# Side-chain changes in a minibinder against an HK97 gp10 family phage protein

The target was an HK97 gp10 family phage protein from bacteria.

Target sequence: MIQIVMQWNGQEVSKALEDEAWRLLMLATNIVRNHAIALCSKPAKRIRVRRTRDTSRGKKGSQYTIFRGSRPGEPPQVRRGFGRKSIDMELSRESLTTQLGVRRNAAYMAYLEVGTGRIRPRPWLLPALEMSQGQLRALRIR

Starting binder sequence: MKKEKKELLKELEKEYEKLKKKLKKKSEKKSDISGINYKTVNGRYNKKYGSDRTIELYLNESFLEKIYIVFKDWILEEEEE

The predicted pose of the binder on its target:
Amino acid sequence: MIQIVMQWNGQEVSKALEDEAWRLLMLATNIVRNHAIALCSKPAKRIRVRRTRDTSRGKKGSQYTIFRGSRPGEPPQVRRGFGRKSIDMELSRESLTTQLGVRRNAAYMAYLEVGTGRIRPRPWLLPALEMSQGQLRALRIR
Amino acid sequence: MKKEKKELLKELEKEYEKLKKKLKKKSEKKSDISGINYKTVNGRYNKKYGSDRTIELYLNESFLEKIYIVFKDWILEEEEE
Repeated sequence: MIQIVMQWNGQEVSKALEDEAWRLLMLATNIVRNHAIALCSKPAKRIRVRRTRDTSRGKKGSQYTIFRGSRPGEPPQVRRGFGRKSIDMELSRESLTTQLGVRRNAAYMAYLEVGTGRIRPRPWLLPALEMSQGQLRALRIR
Repeated sequence: MKKEKKELLKELEKEYEKLKKKLKKKSEKKSDISGINYKTVNGRYNKKYGSDRTIELYLNESFLEKIYIVFKDWILEEEEE
């Protein structure tokens, strides 16, 4: 709510809409970012399997653990947290826009989003936006 | 209506038209029900992002208009004591 500013200062009224638009855009961007981080924070599933034959690492019947990777269509799973820590936003109040993506050192996350000729997509960014729609509709002007 | 209130409303409308102009530069829409538009940014857009797969978020014109109407109504009502 912007009451005192609007009534008593012409300069502040001249920025009132921009301030509120920016506040709402920042809230929206953070909502989407938080969903993207959450989608990329699920741990890899551990599966115990038994060796079907003797190998140099163990005898037939012994157990070992493997990590199941994400399936096509599922978000990438966290291993070291590097991908999710590289999710970030860039802010431009001057143009009233924000951008959400991954930092340059995690560019592989963008390839996971759209897939390659050899890797089916593991989207995380557009699903985060889709998950955010209800909260975006609930944003209120103050 | 008081002179001061008219000047506030004039200033608010001036700001609204300025911001509306900014939004038109962003060509199109994806649409939306939430009042927030997005588009996928292709190509090497930004040195911070090494990928051409970001989303850009911005308000659509109809949501900006809702903000303007709310603020205009507040100005019209506030001096009624």

All structures and outcomes described here were computed, and none was measured in an experiment.

1. The first round applied Glu15Phe/Lys48Arg to the binder. Glu15, in its first helix, hydrogen-bonded to the target backbone at Ala16, Leu17 and Glu18, while its loop residue Lys48 formed a salt bridge with target Asp88. The variant ranked lower than the starting design, which remained the running best. Phe15 lay against the target helix without hydrogen bonds, and Arg48 only grazed target Arg104. Either loss of polar contacts could have been responsible.

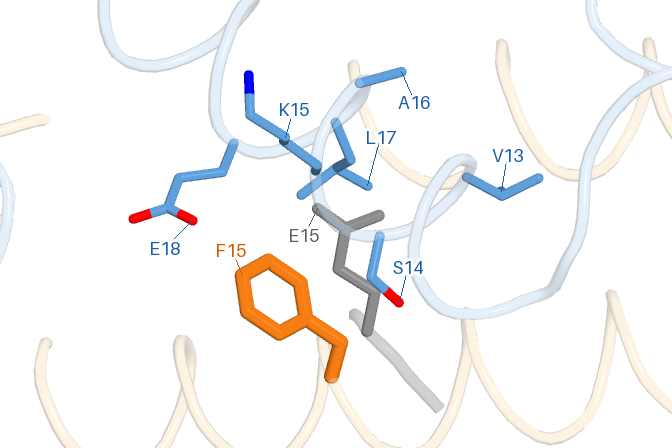
Glu15Phe beside target residues Val13 to Glu18, with the old side chain in gray, the new one in orange and the target's residues in blue. Dashes in these pictures mark polar contacts in a single prediction; only those that persist from model to model count as bonds in the text.

2. Leu19Arg/Tyr49Arg replaced a first-helix leucine resting on target Leu17 and Glu18, and a loop tyrosine lying across target Asp88 to Glu90. Predicted binding was sharply reduced. No reliable complex emerged, so the new contacts were unknown, although a charge beside the target's nonpolar Leu17 may have been costly.

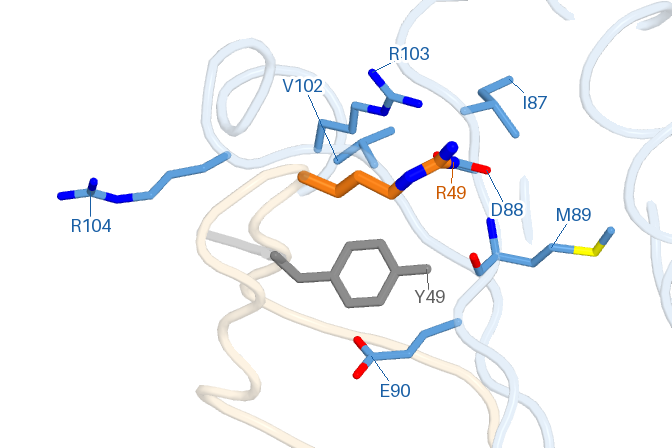
Tyr49Arg superimposed on the earlier pose, with target Asp88, Met89, Glu90 and Val102.

3. Arg44Lys/Glu78Pro altered the binder's loops. Arg44 had no persistent contact with the target, and Glu78 only brushed target Gln3 and Gln7. Predicted binding was essentially unchanged, and the mutations were not kept. Neither new residue engaged the target steadily, as might be expected of peripheral positions.

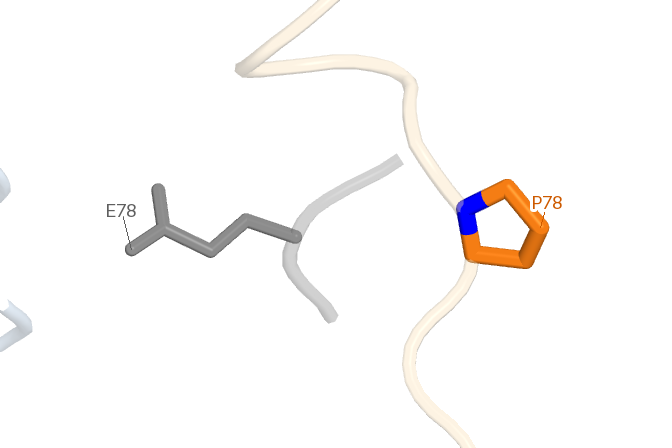
Glu78Pro with the old binder superimposed on the new pose and no target residue near enough to draw.

4. Tyr49Lys/Ile67Arg changed the same loop tyrosine together with Ile67, which projected from the binder's second helix onto target Glu20, Ala21, Leu24 and Ile141. This design was expected to be a much weaker binder. It could not be placed on the target with confidence. Burying arginine in a largely nonpolar patch was a plausible cause, as was removing the tyrosine ring.

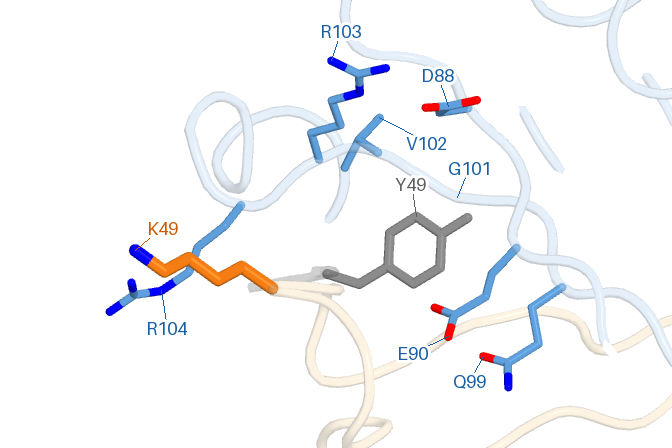
Tyr49Lys superimposed on the earlier pose, with target Asp88, Glu90, Gln99 and Val102.

5. In Gly50Lys/Val70Met, the binder's loop glycine had skimmed the target around Val102 to Arg104, and its second-helix valine had leaned on target Ile141. The variant ranked about level with the running best and was set aside. Lys50 found no steady partner, while Met70 still met target Ile141, suggesting that either nonpolar side chain could serve there.

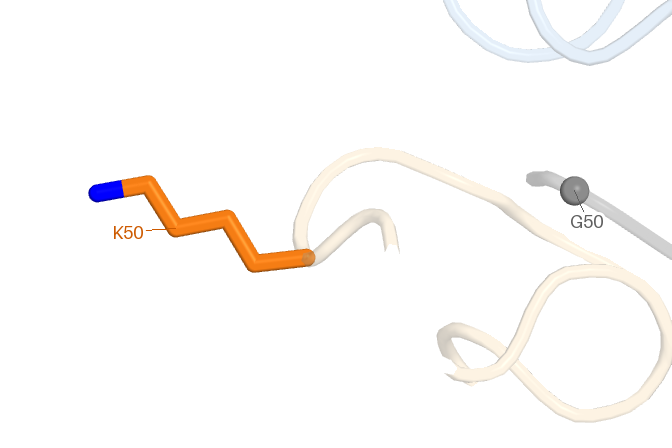
Gly50Lys with the old binder superimposed on the new pose and no target residue within drawing range.

6. Next came Lys22Ile/Arg53Tyr. Lys22, in the binder's first helix, hydrogen-bonded to the backbone of target Glu94, and Arg53, in its second strand, touched target Ala110 and Val114. Predicted binding improved, and this design became the running best. Ile22 settled against target Ser95, while Tyr53 kept the arginine's partners and added target Glu113 and Leu125. An aromatic ring probably covered this mostly nonpolar surface better, though neither mutation was tested alone. The gain came despite the loss of the salt bridge from binder Lys48 to target Asp88.

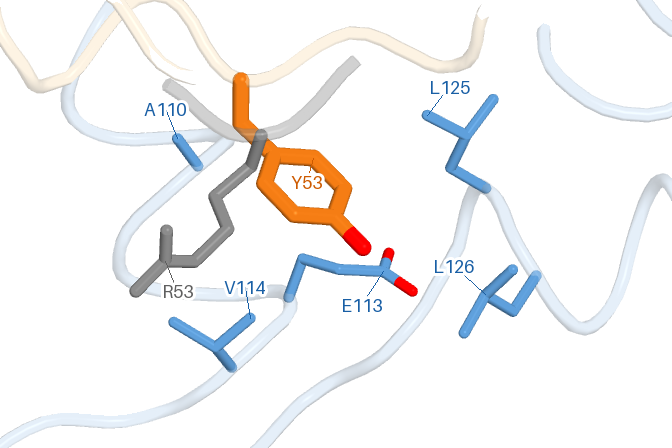
Arg53Tyr with target Ala110, Glu113, Val114, Leu125 and Leu126.

7. Glu56Met/Ile67Asn changed a second-strand glutamate lying on target Thr97 and Gln99, and the isoleucine facing target Ala21 and Leu24. The modelled interaction became much weaker. Met56 preserved the glutamate's contacts, but Asn67 retained only target Ile141. Together with round 4, this suggested that position 67 needed a nonpolar side chain to hold the target helix.

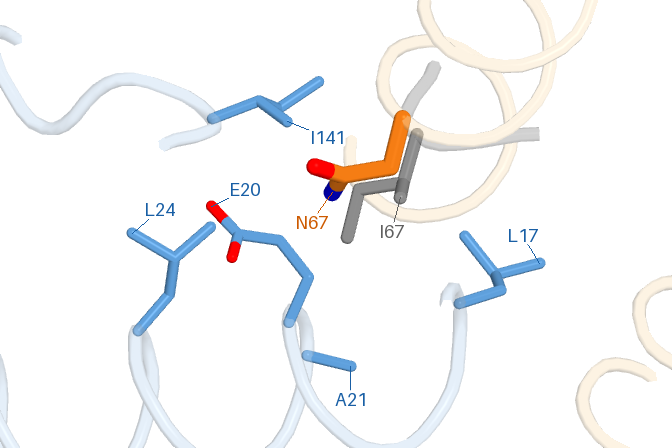
Ile67Asn with target Leu17, Glu20, Ala21, Leu24 and Ile141.

8. Glu11Asp/Phe71Pro involved both binder helices. Glu11 contacted target Met6, Val13 and Ser14, and Phe71 covered target Ala16, Leu17 and Glu20. The variant ranked far below the running best. No dependable binding geometry was found. Proline removed the aromatic surface and probably disturbed the helix, since it lacks a backbone amide hydrogen, but the shorter Asp11 may also have contributed.

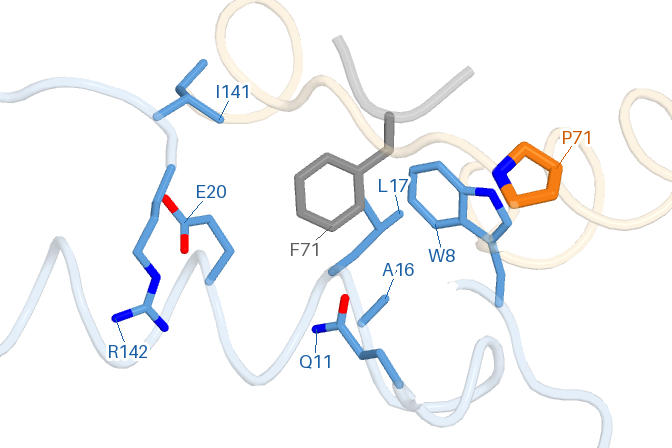
Phe71Pro superimposed on the earlier pose, with target Trp8, Ala16, Leu17 and Glu20.

9. Leu12Lys/Leu57Ile replaced a first-helix leucine that touched target Leu17 and a second-strand leucine that met target Thr29 while pairing with the backbone of target Thr98. A large reduction in predicted binding followed. Ile57 kept both interactions, whereas Lys12 gave up its nonpolar contact for a hydrogen bond to the backbone of target Lys15. Binder Leu8 also left target Met6 and Trp8. These changes pointed toward the lysine, without excluding a cost from isoleucine's different branching.

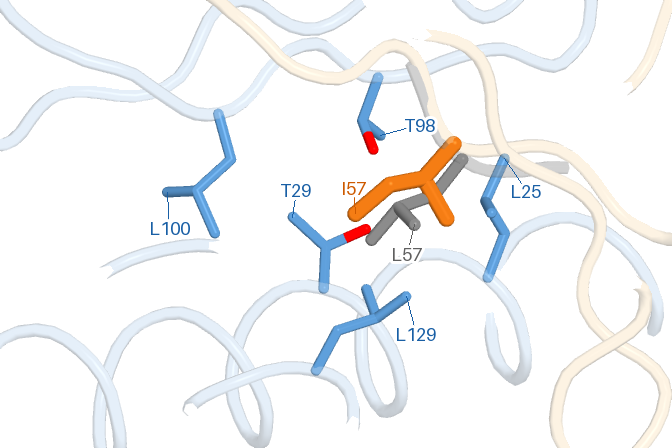
Leu57Ile with target Leu25, Thr29, Thr98, Leu100 and Leu129.

10. When Glu15Phe/Tyr49Glu was tried, binder Glu15 still hydrogen-bonded to the target backbone at Ala16 to Glu18, but Tyr49 in the running best only grazed target Arg104. The result was expected to be a weaker binder. Glu49 lay against target Arg104, and Phe15 again made no hydrogen bonds. The parallel with round 1 suggested that a ring could not make up for polar interactions at position 15.

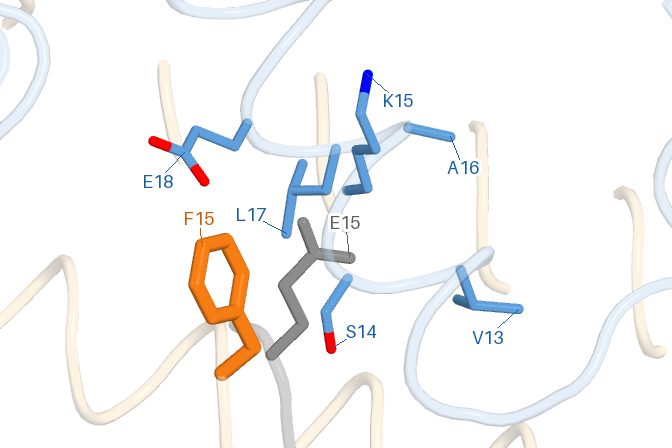
Glu15Phe with target Ser14, Lys15, Ala16, Leu17 and Glu18.

11. Glu15Lys/Lys30Tyr reversed the charge of that same backbone-bonding glutamate and changed a binder loop lysine that had no steady target contact. The modelled interaction grew stronger, and both mutations were carried into the running best. Lys15 lay along target Ser14 and Leu17 and formed a salt bridge with target Glu18, while Tyr30 remained without a partner. Placing a positive charge beside the target's glutamate was the likelier source of the gain, though it was not isolated.

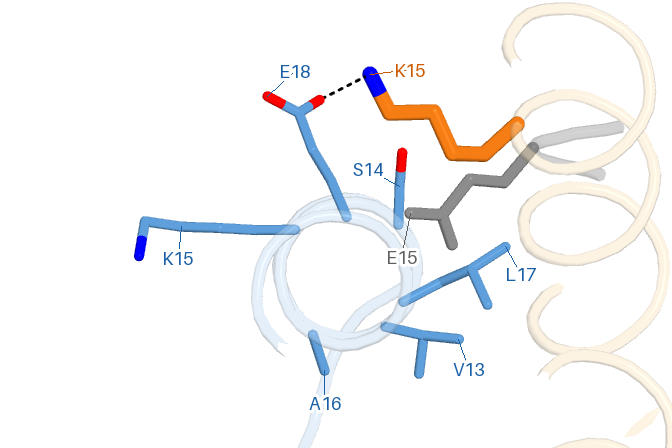
Glu15Lys beside target residues Val13 to Glu18.

12. Asp52Tyr/Ile55Asn acted on the binder's second strand and the loop before it. Asp52 formed a salt bridge with target Arg103 and hydrogen-bonded to the backbone of target Arg104, and Ile55 rested on target Leu100 and Leu125. The variant ranked lower. Tyr52 traded those polar links for contact with target Tyr111. Asn55 kept its backbone hydrogen bond to target Leu100 but no longer packed against that residue, so both mutations may have carried a cost.

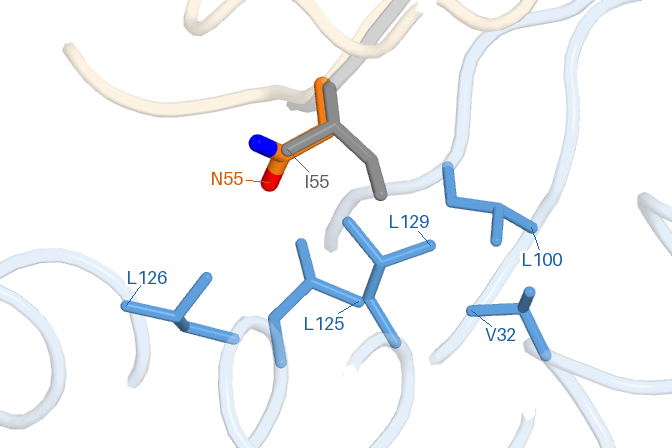
Ile55Asn with target Val32, Leu100, Leu125, Leu126 and Leu129.

13. Lys26Leu/Asp52Val removed charges from the binder's loops, where Lys26 lay on target Thr97 and Asp52 paired with target Arg103. Predicted binding fell steeply. The complex was too uncertain for contacts to be read. Valine, like tyrosine before it, could not form the salt bridge, but this alone did not explain the larger drop.

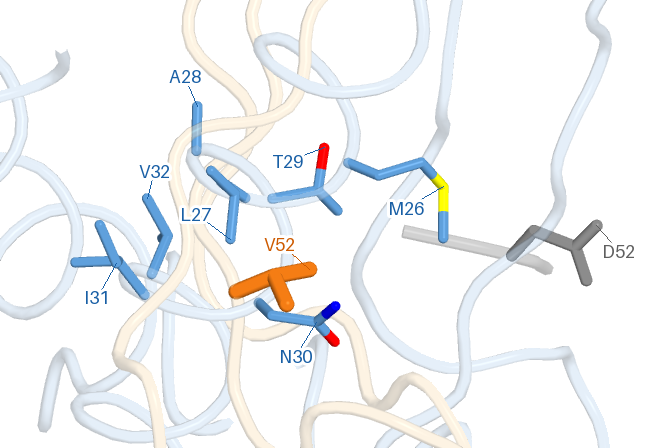
Asp52Val superimposed on the earlier pose, with target residues Met26 to Val32.

14. In Leu23Met/Tyr45Phe, the binder's first-helix leucine had scarcely reached target Leu96, and its loop tyrosine had rested on target Tyr111. The modelled interaction weakened. Met23 made fuller contact with target Leu96, but Phe45 had no steady partner, and binder Asp52 lost its salt bridge. The tyrosine hydroxyl may have helped position the loop, although the contacts did not establish this.

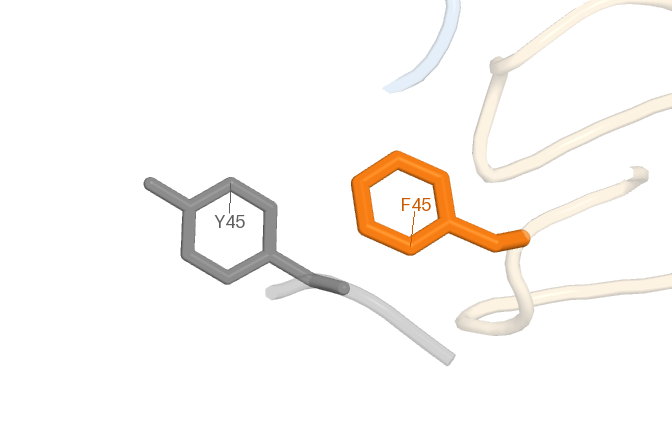
Tyr45Phe with the old binder superimposed on the new pose and no target residue close enough to show.

15. Lys15His/Glu78Pro replaced the lysine paired with target Glu18 and a loop glutamate that by now touched target Val5. Predicted binding was reduced. His15, shorter and mostly uncharged, reached only target Ser14, and Pro78 made no lasting contact. The missing salt bridge was the likelier cause, since Glu78Pro had been tolerated in round 3, albeit in a different setting.

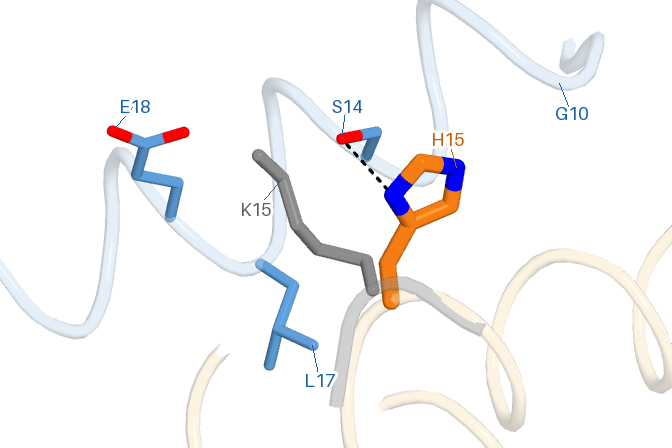
Lys15His with target Gly10, Ser14, Leu17 and Glu18.

16. Tyr16Phe/Ile55Gln changed a first-helix tyrosine at the fringe of target Leu17 and the strand isoleucine on target Leu100 and Leu125. It ranked below the running best. Phe16 stayed marginal. Gln55 kept the backbone pairing and touched target Leu125 and Leu129, but lost its packing against target Leu100. As in round 12, an amide seemed poorly suited to this cluster of leucines.

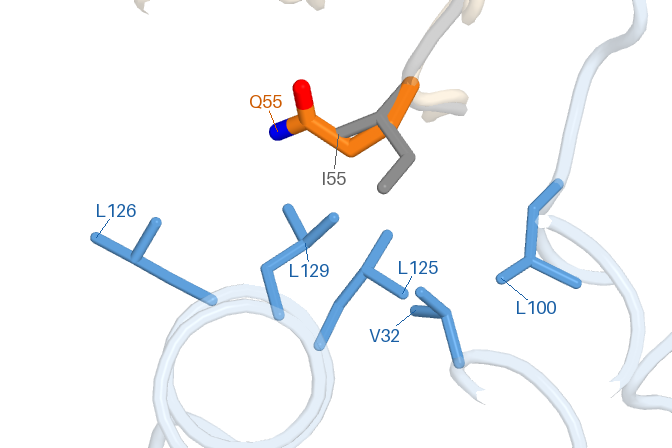
Ile55Gln with target Val32, Leu100, Leu125, Leu126 and Leu129.

17. Leu59Tyr/Phe71His altered a second-strand leucine seated on target Ala21 and Leu25, along with the phenylalanine covering target Ala16, Leu17 and Glu20. A much weaker binder was predicted. With no trustworthy arrangement of the complex, the cause remained open: tyrosine may have crowded the leucine's site, and histidine may have been too polar to replace phenylalanine.

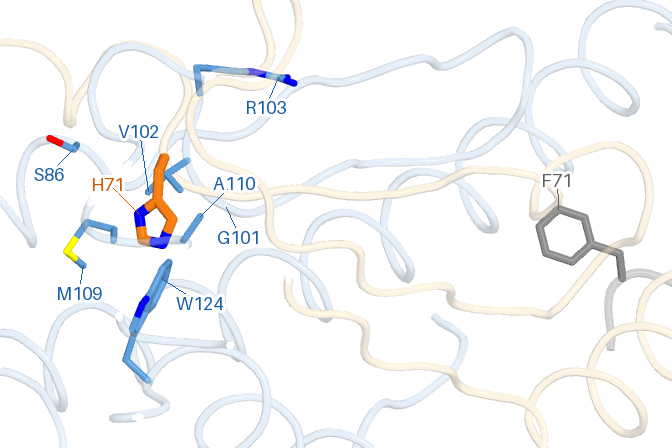
Phe71His superimposed on the earlier pose, with target Ser86, Val102, Met109 and Trp124.

18. Leu19Glu/Leu57Val replaced the helix leucine touching target Leu17, Glu18 and Leu96, and the strand leucine on target Thr29. The design ranked far lower. Its position on the target could not be assigned reliably. Glu19 would have put a negative charge near the target's Glu18 and its leucines, while the shorter Val57 might have left a gap.

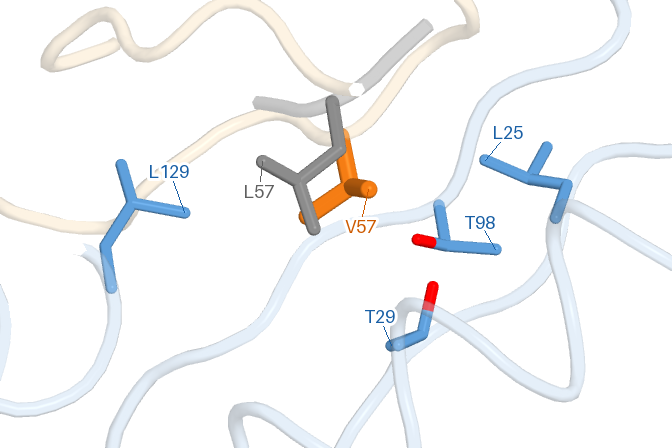
Leu57Val with target Leu25, Thr29, Thr98 and Leu129.

19. Leu19Tyr/Leu23Ile changed neighbouring turns of the binder's first helix, where Leu19 spanned target Leu17, Glu18 and Leu96, and Leu23 just reached the last of these. Predicted binding declined. Tyr19 hydrogen-bonded to target Glu18 but left target Leu17, Ile23 had no steady contact, and binder Asp52 lost its salt bridge. The new hydrogen bond apparently did not repay these losses.

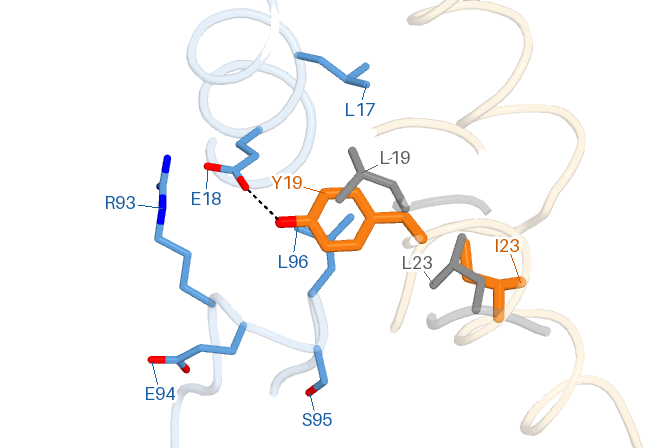
Leu19Tyr/Leu23Ile with target Leu17, Glu18 and Arg93 to Leu96.

The best design overall came from round 11. It carried Glu15Lys/Lys22Ile/Lys30Tyr/Arg53Tyr, ranked higher than the starting design and had a confidently predicted interface.

Final binder sequence: MKKEKKELLKELEKKYEKLKKILKKKSEKYSDISGINYKTVNGRYNKKYGSDYTIELYLNESFLEKIYIVFKDWILEEEEE

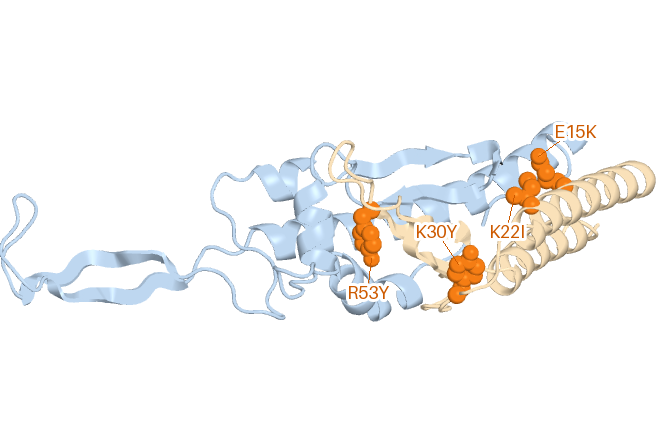
The whole final complex, with the target in pale blue, the binder in pale orange and the side chains that differ from the start as orange spheres.

The predictions favored a binder that paired its second strand with the target backbone at Thr98, Leu100 and Val102 and covered the adjoining surface with largely nonpolar side chains. The preferred binder residues were an aromatic Tyr53 over target Ala110, Val114 and Leu125, Ile55 against target Leu100, and leucines at 57 and 59. Backbone pairing alone seemed insufficient, because it survived in both lower-ranked designs with an amide at position 55.

In the binder's helices, the predictions favored hydrophobic Leu12, Leu19, Ile67 and Phe71 gathered around target Leu17, with methionine tolerated at position 70. Charge appeared most useful where it had a partner, as with binder Lys15 opposite target Glu18 and binder Asp52 opposite target Arg103. Tyr45, resting on target Tyr111, also seemed worth keeping.

The predictions disfavored charged or polar replacements at the hydrophobic positions, proline within the second helix and removal of either of those salt bridges. Because every round combined two mutations, the preferences that recurred, notably at binder positions 15, 19, 52, 55, 67 and 71, were better supported than those seen only once.